Side-chain preferences of a minibinder against arsenate reductase

A charged protein surface is well solvated, and a binder that covers it must replace the displaced water with suitably placed polar groups. The site considered here, on arsenate reductase from Arcobacteraceae, poses this problem across loops and helices that mix basic and acidic residues with serines, prolines and a tyrosine. All structures and changes in binding described below come from computational prediction, and none from laboratory measurement.

The target sequence is: MQNIEIWHNQSCSKSNSAKDYLDSNKIAVKVRDYLDNPPSKEELKELLTKLNLKIKDIIRDSEKLYYDLDIQKIQDDENLLEIVSKNPILIQRPIIIGETKAFIARPPLKIEEILNEF

The starting binder, of 72 residues, is: MSEAEMKAAGRLGKRLYMRMAERLGQPWDHTSGDLIDDVNDAIYEADERGERVSESLIRSFVRDALRRRANQ

The predicted pose of the binder on its target:
Amino acid sequence: MQNIEIWHNQSCSKSNSAKDYLDSNKIAVKVRDYLDNPPSKEELKELLTKLNLKIKDIIRDSEKLYYDLDIQKIQDDENLLEIVSKNPILIQRPIIIGETKAFIARPPLKIEEILNEF
Amino acid sequence: MSEAEMKAAGRLGKRLYMRMAERLGQPWDHTSGDLIDDVNDAIYEADERGERVSESLIRSFVRDALRRRANQ
């Protein structure tokens, strides 16, 4: 049995949809409220390895903060990691994290495919 | 659609959301961010269903998002 964690925002309808899908299918997951318990840079690096993505790929450009910090012009991934660890609202959600792989569960219809990958 | 076309559609969706929200006097807040993400989801879902992702379809997704906000 694989330990599965979800980075969840209960104010977000799509994060709630993913959580509801897991609950209705009786899939046990550890819930991380990543806005109240932000990931460190080290946790983000581990996550990016499991996602097989770069930091820019998980940043939400729908947040005003993205433009206030001029993130589009920042090329240094270490600088981006520090910014995101201090501003977790920038992180796309929900994220479903297994022991070796992780996936961004958006759009919500992808969650069934994602769970088949575990 | 290609990856480039999908990104362009997403940018159009965000631009349309911001323009229409501004006309309604809505702030660019956390709810706005969530709804813009939802428009992107809808674009992706429409492409997955084989629907042609036109500007008018994207505009309909934006209207739906703004209507949901009004009903909260």

The binder meets the target mainly through its second helix, with additions from the first helix and the connecting loop. Each mutant is made from and compared with the reference, meaning the best design so far, which is initially the starting binder.

The first mutant, D41Y, replaces a second-helix aspartate that forms salt bridges with target Lys14 and Arg106 and rests against Pro107. Following this substitution, the binder is predicted to bind less tightly. The tyrosine lies against target Lys14 and Pro107, but this packing probably cannot repay the loss of charge pairing.

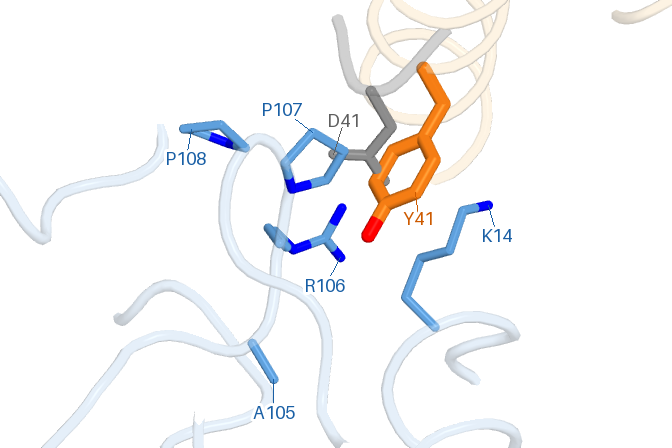
D41Y is shown near target Lys14, Arg106 and Pro107, with the old side chain gray, the new one orange and target residues blue. Each close-up shows one of several predicted models, with close polar atoms joined by dashes; only those that persist from model to model count as bonds in the text.

In G33Q+D37N+E45H, the original Gly33 backbone and Asp37 hydrogen-bond to target Ser62, Asp37 also pairs with target Arg60, and Glu45 touches target Pro107 and Leu109. Once these substitutions are made, the binder is expected to grip far more loosely than the reference. No reliable pose emerges, and the effects of added bulk and lost charge cannot be separated.

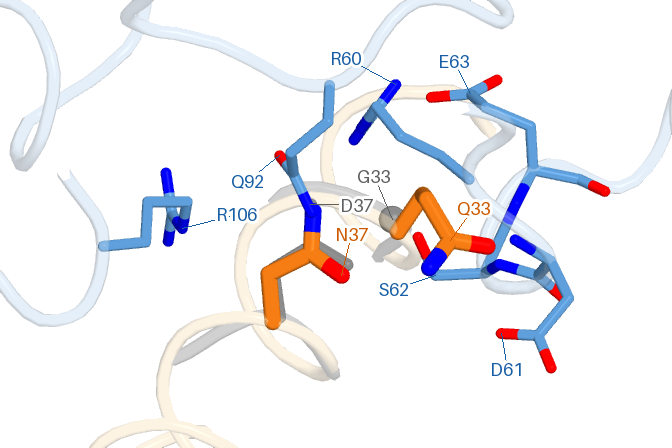
D37N and G33Q are laid onto the reference pose near target Arg60, Ser62 and Glu63.

W28A truncates the loop tryptophan, which hydrogen-bonds to the backbone of target Ser62 and lies across Glu63, Lys64 and Tyr67. In predicted binding, this mutant is severely impaired. It cannot be placed with confidence, which suggests that the indole is an anchor for which a methyl group cannot stand in.

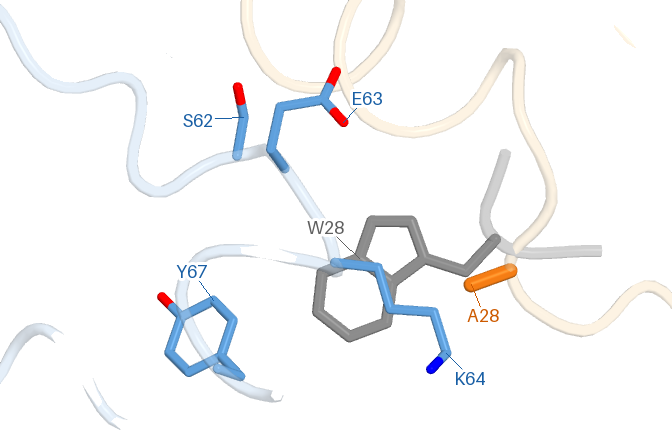
W28A is shown with target Ser62, Glu63, Lys64 and Tyr67.

D37S+Y44F+E45M alters the aspartate bound to target Arg60 and Ser62, the tyrosine against target Pro107 and Lys110, and the glutamate against target Pro107 and Leu109. The mutant shows much poorer predicted binding. Its pose is uncertain; like the earlier triple mutant it gives up the acids at positions 37 and 45, but neither loss is isolated here.

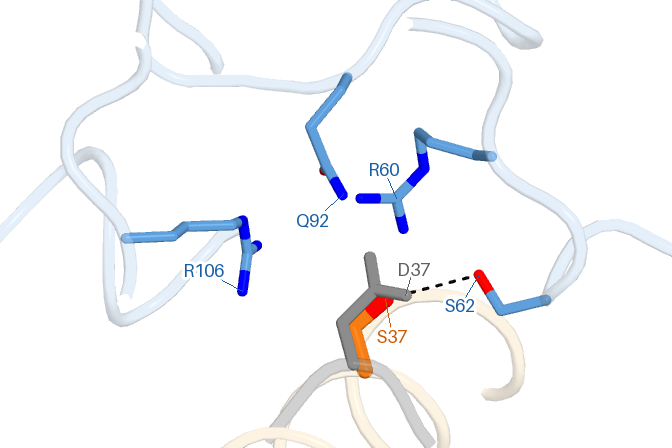
D37S is shown with target Arg60, Ser62, Gln92 and Arg106.

D41M exchanges the aspartate paired with target Lys14 and Arg106 for methionine. Following D41M, the binder is predicted to bind far less tightly. There is no dependable structure to inspect, although a neutral thioether is plausibly a poor partner for these cations.

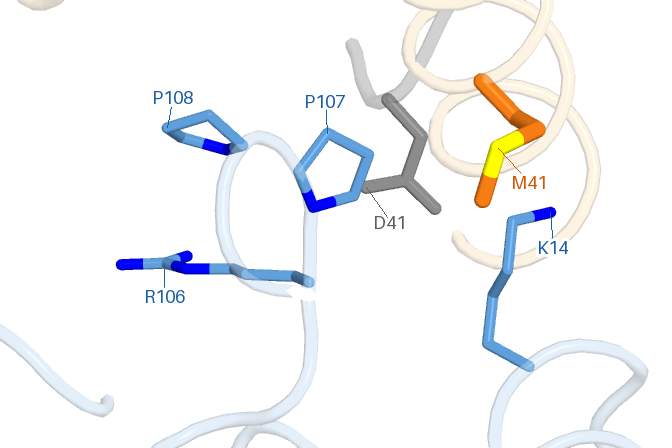
D41M is shown with target Lys14, Arg106, Pro107 and Pro108.

D38E lengthens another second-helix aspartate that forms salt bridges with target Lys14 and Arg106. Once it is made, the binder is expected to grip much more tightly, and this mutant becomes the reference. Glu38 leaves those partners and hydrogen-bonds to target Ser13, while binder Asp34 gains a hydrogen bond to target Ser11. Binder Asp41 now packs against target Lys14 instead of pairing with it. The extra methylene may let the helix's clustered acids settle more favorably.

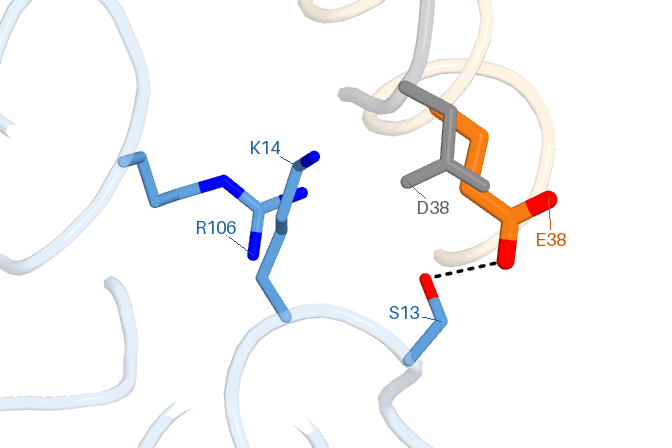
D38E is shown with target Ser13, Lys14 and Arg106.

K14G removes the side chain of the binder's own Lys14, which extends from the first helix to pair with target Asp61 and hydrogen-bond to Tyr67. Computed binding is greatly impaired. Glycine makes no lasting contact, and binder Trp28 loses its hydrogen bond to target Ser62. The lysine may steady this edge of the interface, and glycine may also weaken the helix.

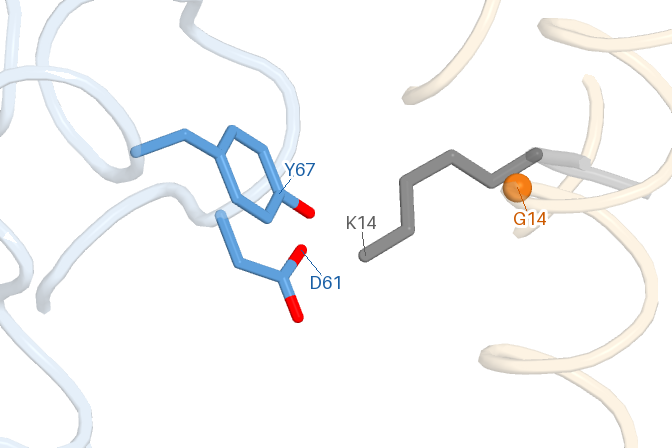
K14G is shown with target Asp61 and Tyr67.

G33K adds a long, basic side chain where the binder backbone hydrogen-bonds to target Ser62. This mutant shows far poorer binding in the prediction. No trustworthy pose is obtained, and crowding at this close approach is a likely cause.

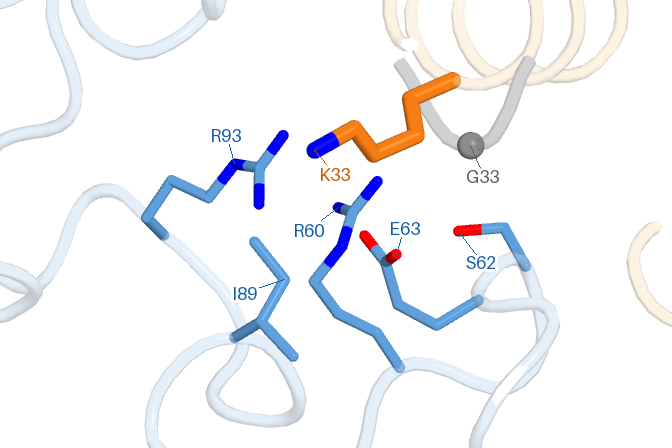
G33K is shown with target Arg60, Ser62, Glu63 and Arg93.

K14N puts a short amide in place of the binder lysine that engages target Asp61 and Tyr67. Following K14N, the binder is predicted to bind less tightly. Asparagine hydrogen-bonds to both residues, including the Asp61 backbone, but the salt bridge disappears, as does the bond from binder Glu38 to target Ser13. A shorter polar group seems to replace lysine only in part.

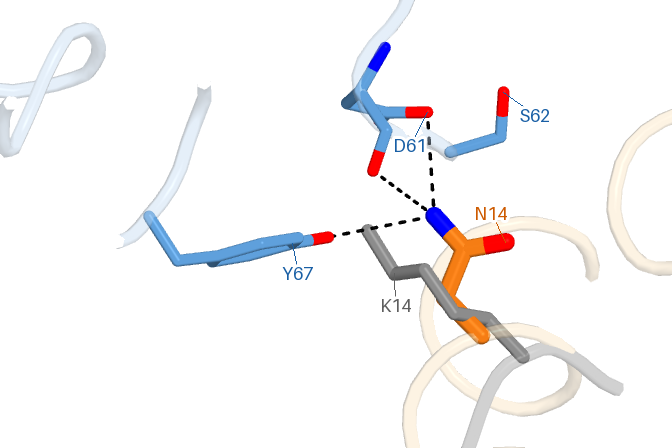
K14N is shown with target Asp61, Ser62 and Tyr67.

G33H introduces an imidazole at the glycine beside target Ser62. With this substitution made, the expected grip is far looser than that of the reference. The binder's placement is unresolved. Since histidine is largely neutral, size offers a better common explanation for this mutant and G33K than charge does.

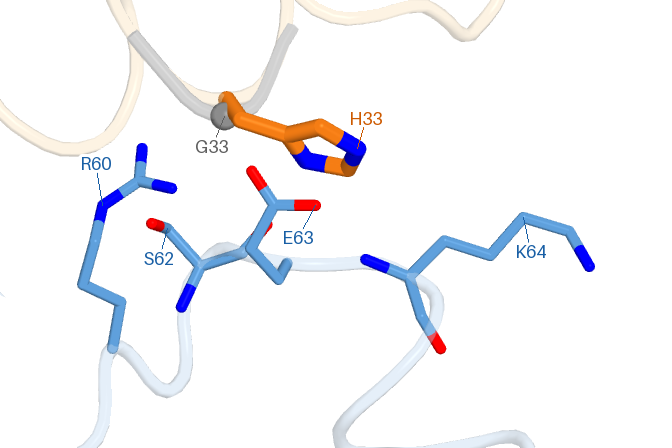
G33H is shown with target Arg60, Ser62, Glu63 and Lys64.

D41L replaces the aspartate that now pairs with target Arg106 and touches Lys14 and Pro107. Modelled binding is strongly impaired. Leucine retains only the Pro107 contact, and binder Asp34 loses its bond to target Ser11. Taken with tyrosine and methionine, this suggests that hydrophobic packing cannot replace a carboxylate beside this basic patch.

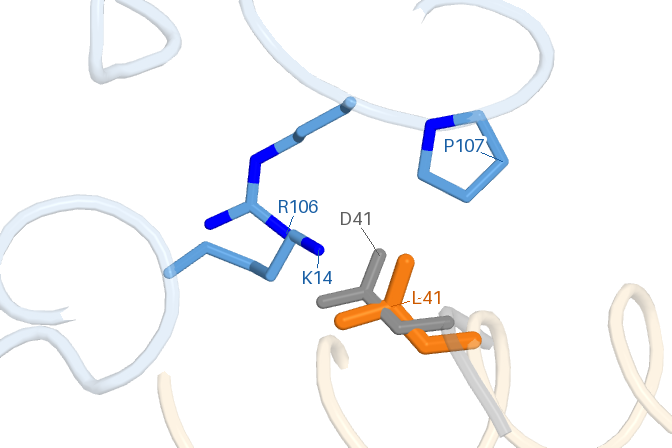
D41L is shown with target Lys14, Arg106 and Pro107.

G10F+R15N+G33A changes two first-helix residues that lack persistent target contacts, together with the glycine bonded to target Ser62. The mutant shows better predicted binding and becomes the reference. Ala33 keeps the backbone hydrogen bond and fits against target Ser62 and Glu63, while Phe10 and Asn15 remain unengaged. Binder Lys14 loses its salt bridge to target Asp61, and binder Asp34 loses target Ser11 and sits near the like-charged Glu63. A methyl group filling a small gap is a plausible source of the gain, but the three substitutions are not separated.

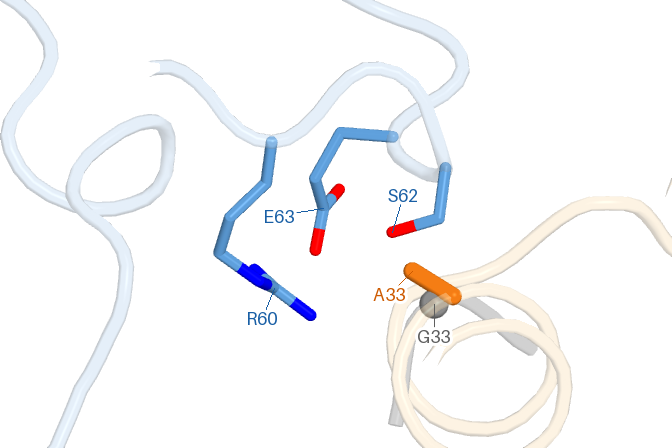
G33A is shown with target Arg60, Ser62 and Glu63.

E48Q neutralizes a second-helix glutamate that only grazes target Pro108 and Lys110. Following E48Q, the binder is predicted to bind about as tightly as the reference, which is retained. Glutamine rests on target Pro108 and hydrogen-bonds to its backbone, but at the rim such a bond may be worth little more than one to water.

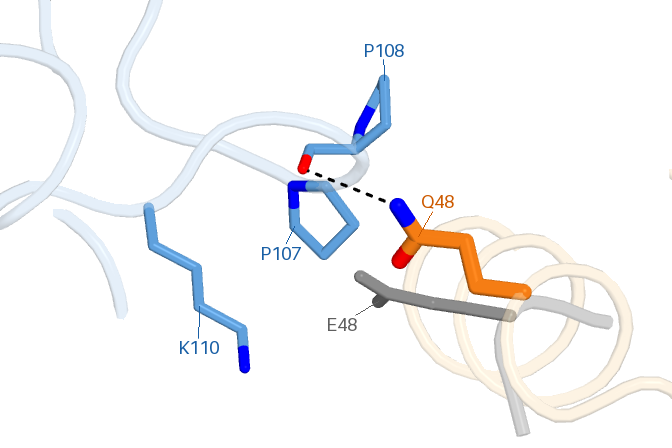
E48Q is shown with target Pro107, Pro108 and Lys110.

E38D returns the glutamate bonded to target Ser13 to its original length. Once this is done, the binder is expected to grip more loosely. Asp38 recovers its salt bridges with target Lys14 and Arg106, while packing is lost between binder His30 and target Ile89 and between binder Tyr44 and target Pro108. In both backgrounds, the reach of this acid appears to matter more than direct ion pairing.

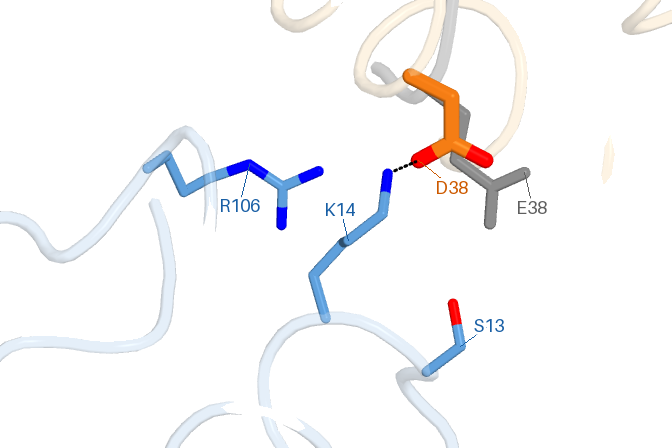
E38D is shown with target Ser13, Lys14 and Arg106.

D37G deletes the side chain that pairs with target Arg60 and hydrogen-bonds to Ser62. In predicted binding, the mutant is heavily impaired. Glycine merely brushes target Arg106. Loss of the carboxylate is the likely cause, consistent with both triple mutants that remove it, though helix flexibility may contribute.

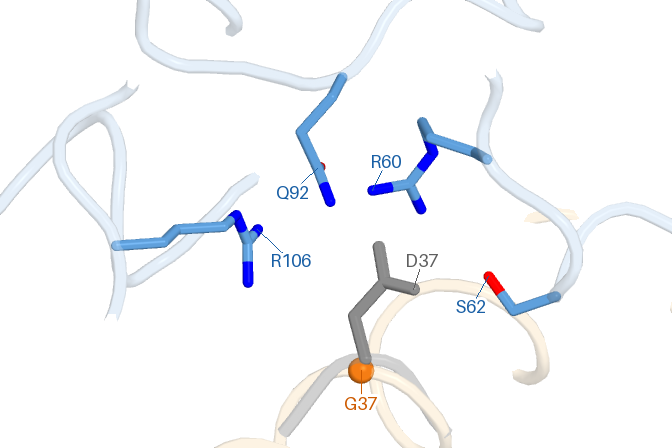
D37G is shown with target Arg60, Ser62, Gln92 and Arg106.

H30K replaces a histidine early in the second helix that hydrogen-bonds to target Glu63 and leans on Ile89. The mutant shows much poorer computed binding. Lysine finds no stable partner, the binder shifts, and its links from Ala33 to target Ser62 and from Asp34 to target Arg60 break. The compact ring probably helps seat the helix in a way that a flexible cation cannot.

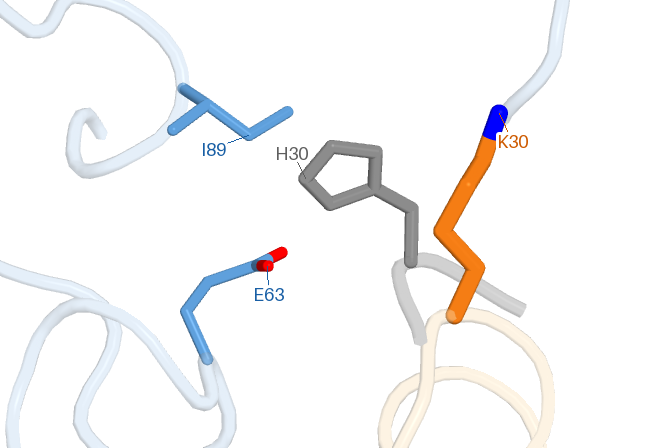
H30K is shown with target Glu63 and Ile89.

D34Q substitutes an amide for the aspartate that bridges target Arg60 and Arg93 near Glu63. Following D34Q, the binder is predicted to bind far less tightly. Glutamine holds no consistent contact, and binder His30 loses target Glu63 and Ile89. Pairing with the arginines apparently outweighs any repulsion from the nearby glutamate.

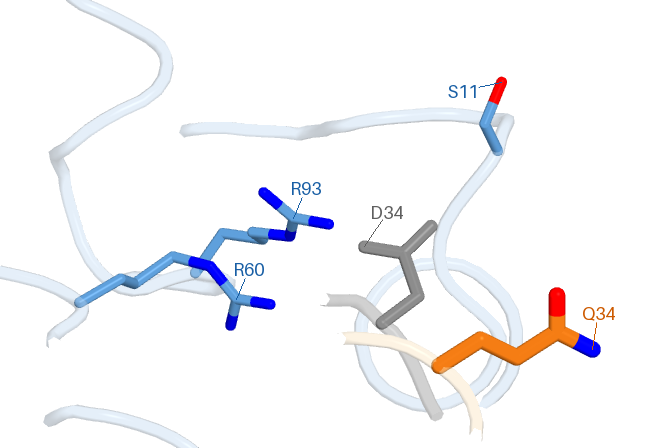
D34Q is shown with target Ser11, Arg60 and Arg93.

Y44V shrinks the second-helix tyrosine lying on target Pro107 and Pro108. Once it is made, the binder is expected to grip more tightly, and the mutant becomes the reference. Valine touches the same prolines, and binder Glu48 now settles against target Pro108. A smaller side chain may permit a closer approach, although such similar contacts explain the gain only partly.

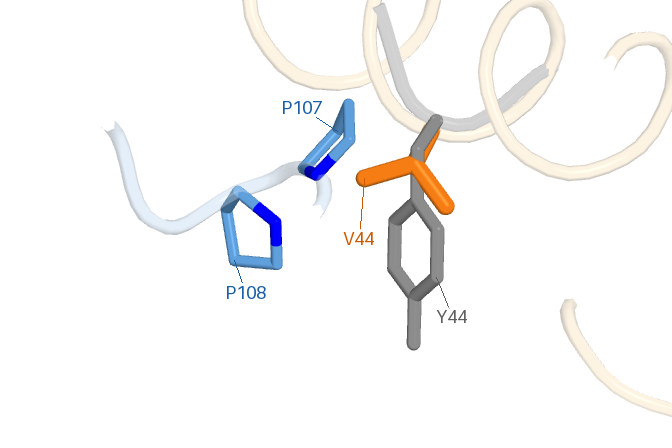
Y44V is shown with target Pro107 and Pro108.

K14H+A33E+D41E changes the lysine on target Tyr67, the alanine against target Ser62 and Glu63, and the aspartate beside target Lys14, Arg106 and Pro107. Predicted binding is severely impaired. In a shifted pose, His14 scarcely reaches target Asp61, Glu33 bonds to target Arg60, Ser62 and Gln92, and Glu41 pairs with target Lys14. Binder Trp28 loses its hydrogen bond to target Ser62 and its packing on Glu63 and Lys64. Bulk at position 33 may displace the binder, but no single substitution can be blamed.

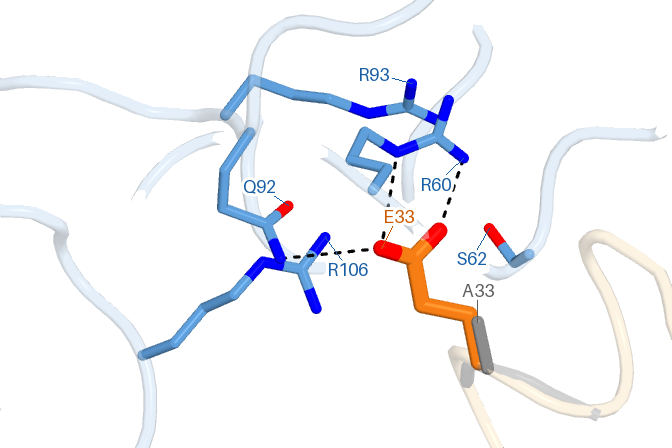
A33E is shown near target Arg60, Ser62 and Gln92, with the old binder laid onto the new pose.

The best design of the series carries G10F+R15N+G33A+D38E+Y44V. Its interface is modelled with confidence, and its predicted binding is far better than that of the starting binder.

Its sequence is: MSEAEMKAAFRLGKNLYMRMAERLGQPWDHTSADLIDEVNDAIVEADERGERVSESLIRSFVRDALRRRANQ

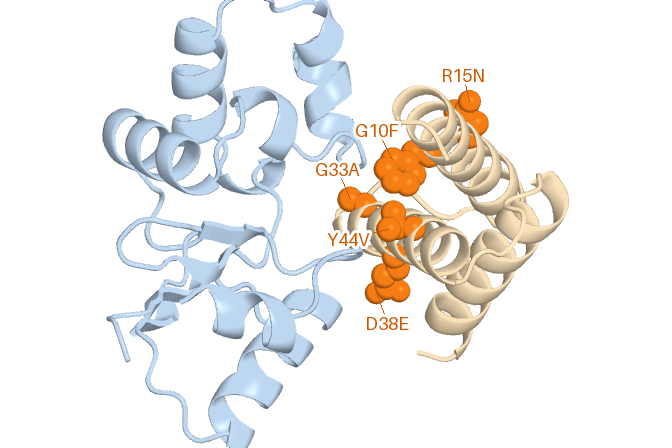
The whole final complex is shown with the target pale blue, the binder pale orange and side chains that differ from the start as orange spheres.

Against this target, the predictions favor a helix bearing precisely placed acids: Asp34 for target Arg60 and Arg93, Asp37 for target Arg60 and Ser62, Asp41 for target Arg106, and the longer Glu38 for target Ser13. Alongside them, they favor the binder's Trp28 spread over target residues Ser62 to Lys64 and Tyr67, its His30 against target Glu63 and Ile89, and a long polar side chain, Lys14, reaching target Tyr67. Compact nonpolar residues suit the close approaches, with alanine accommodated at binder position 33 and valine preferred to tyrosine at position 44, while position 48 accepts glutamate or glutamine.

The predictions disfavor neutral replacements for the central aspartates, large side chains at position 33, truncation of Trp28 or binder Lys14, and lysine in place of His30. They also suggest judging a new hydrogen bond or salt bridge by its effect on the whole interface, since several mutants gain one without any improvement in predicted binding.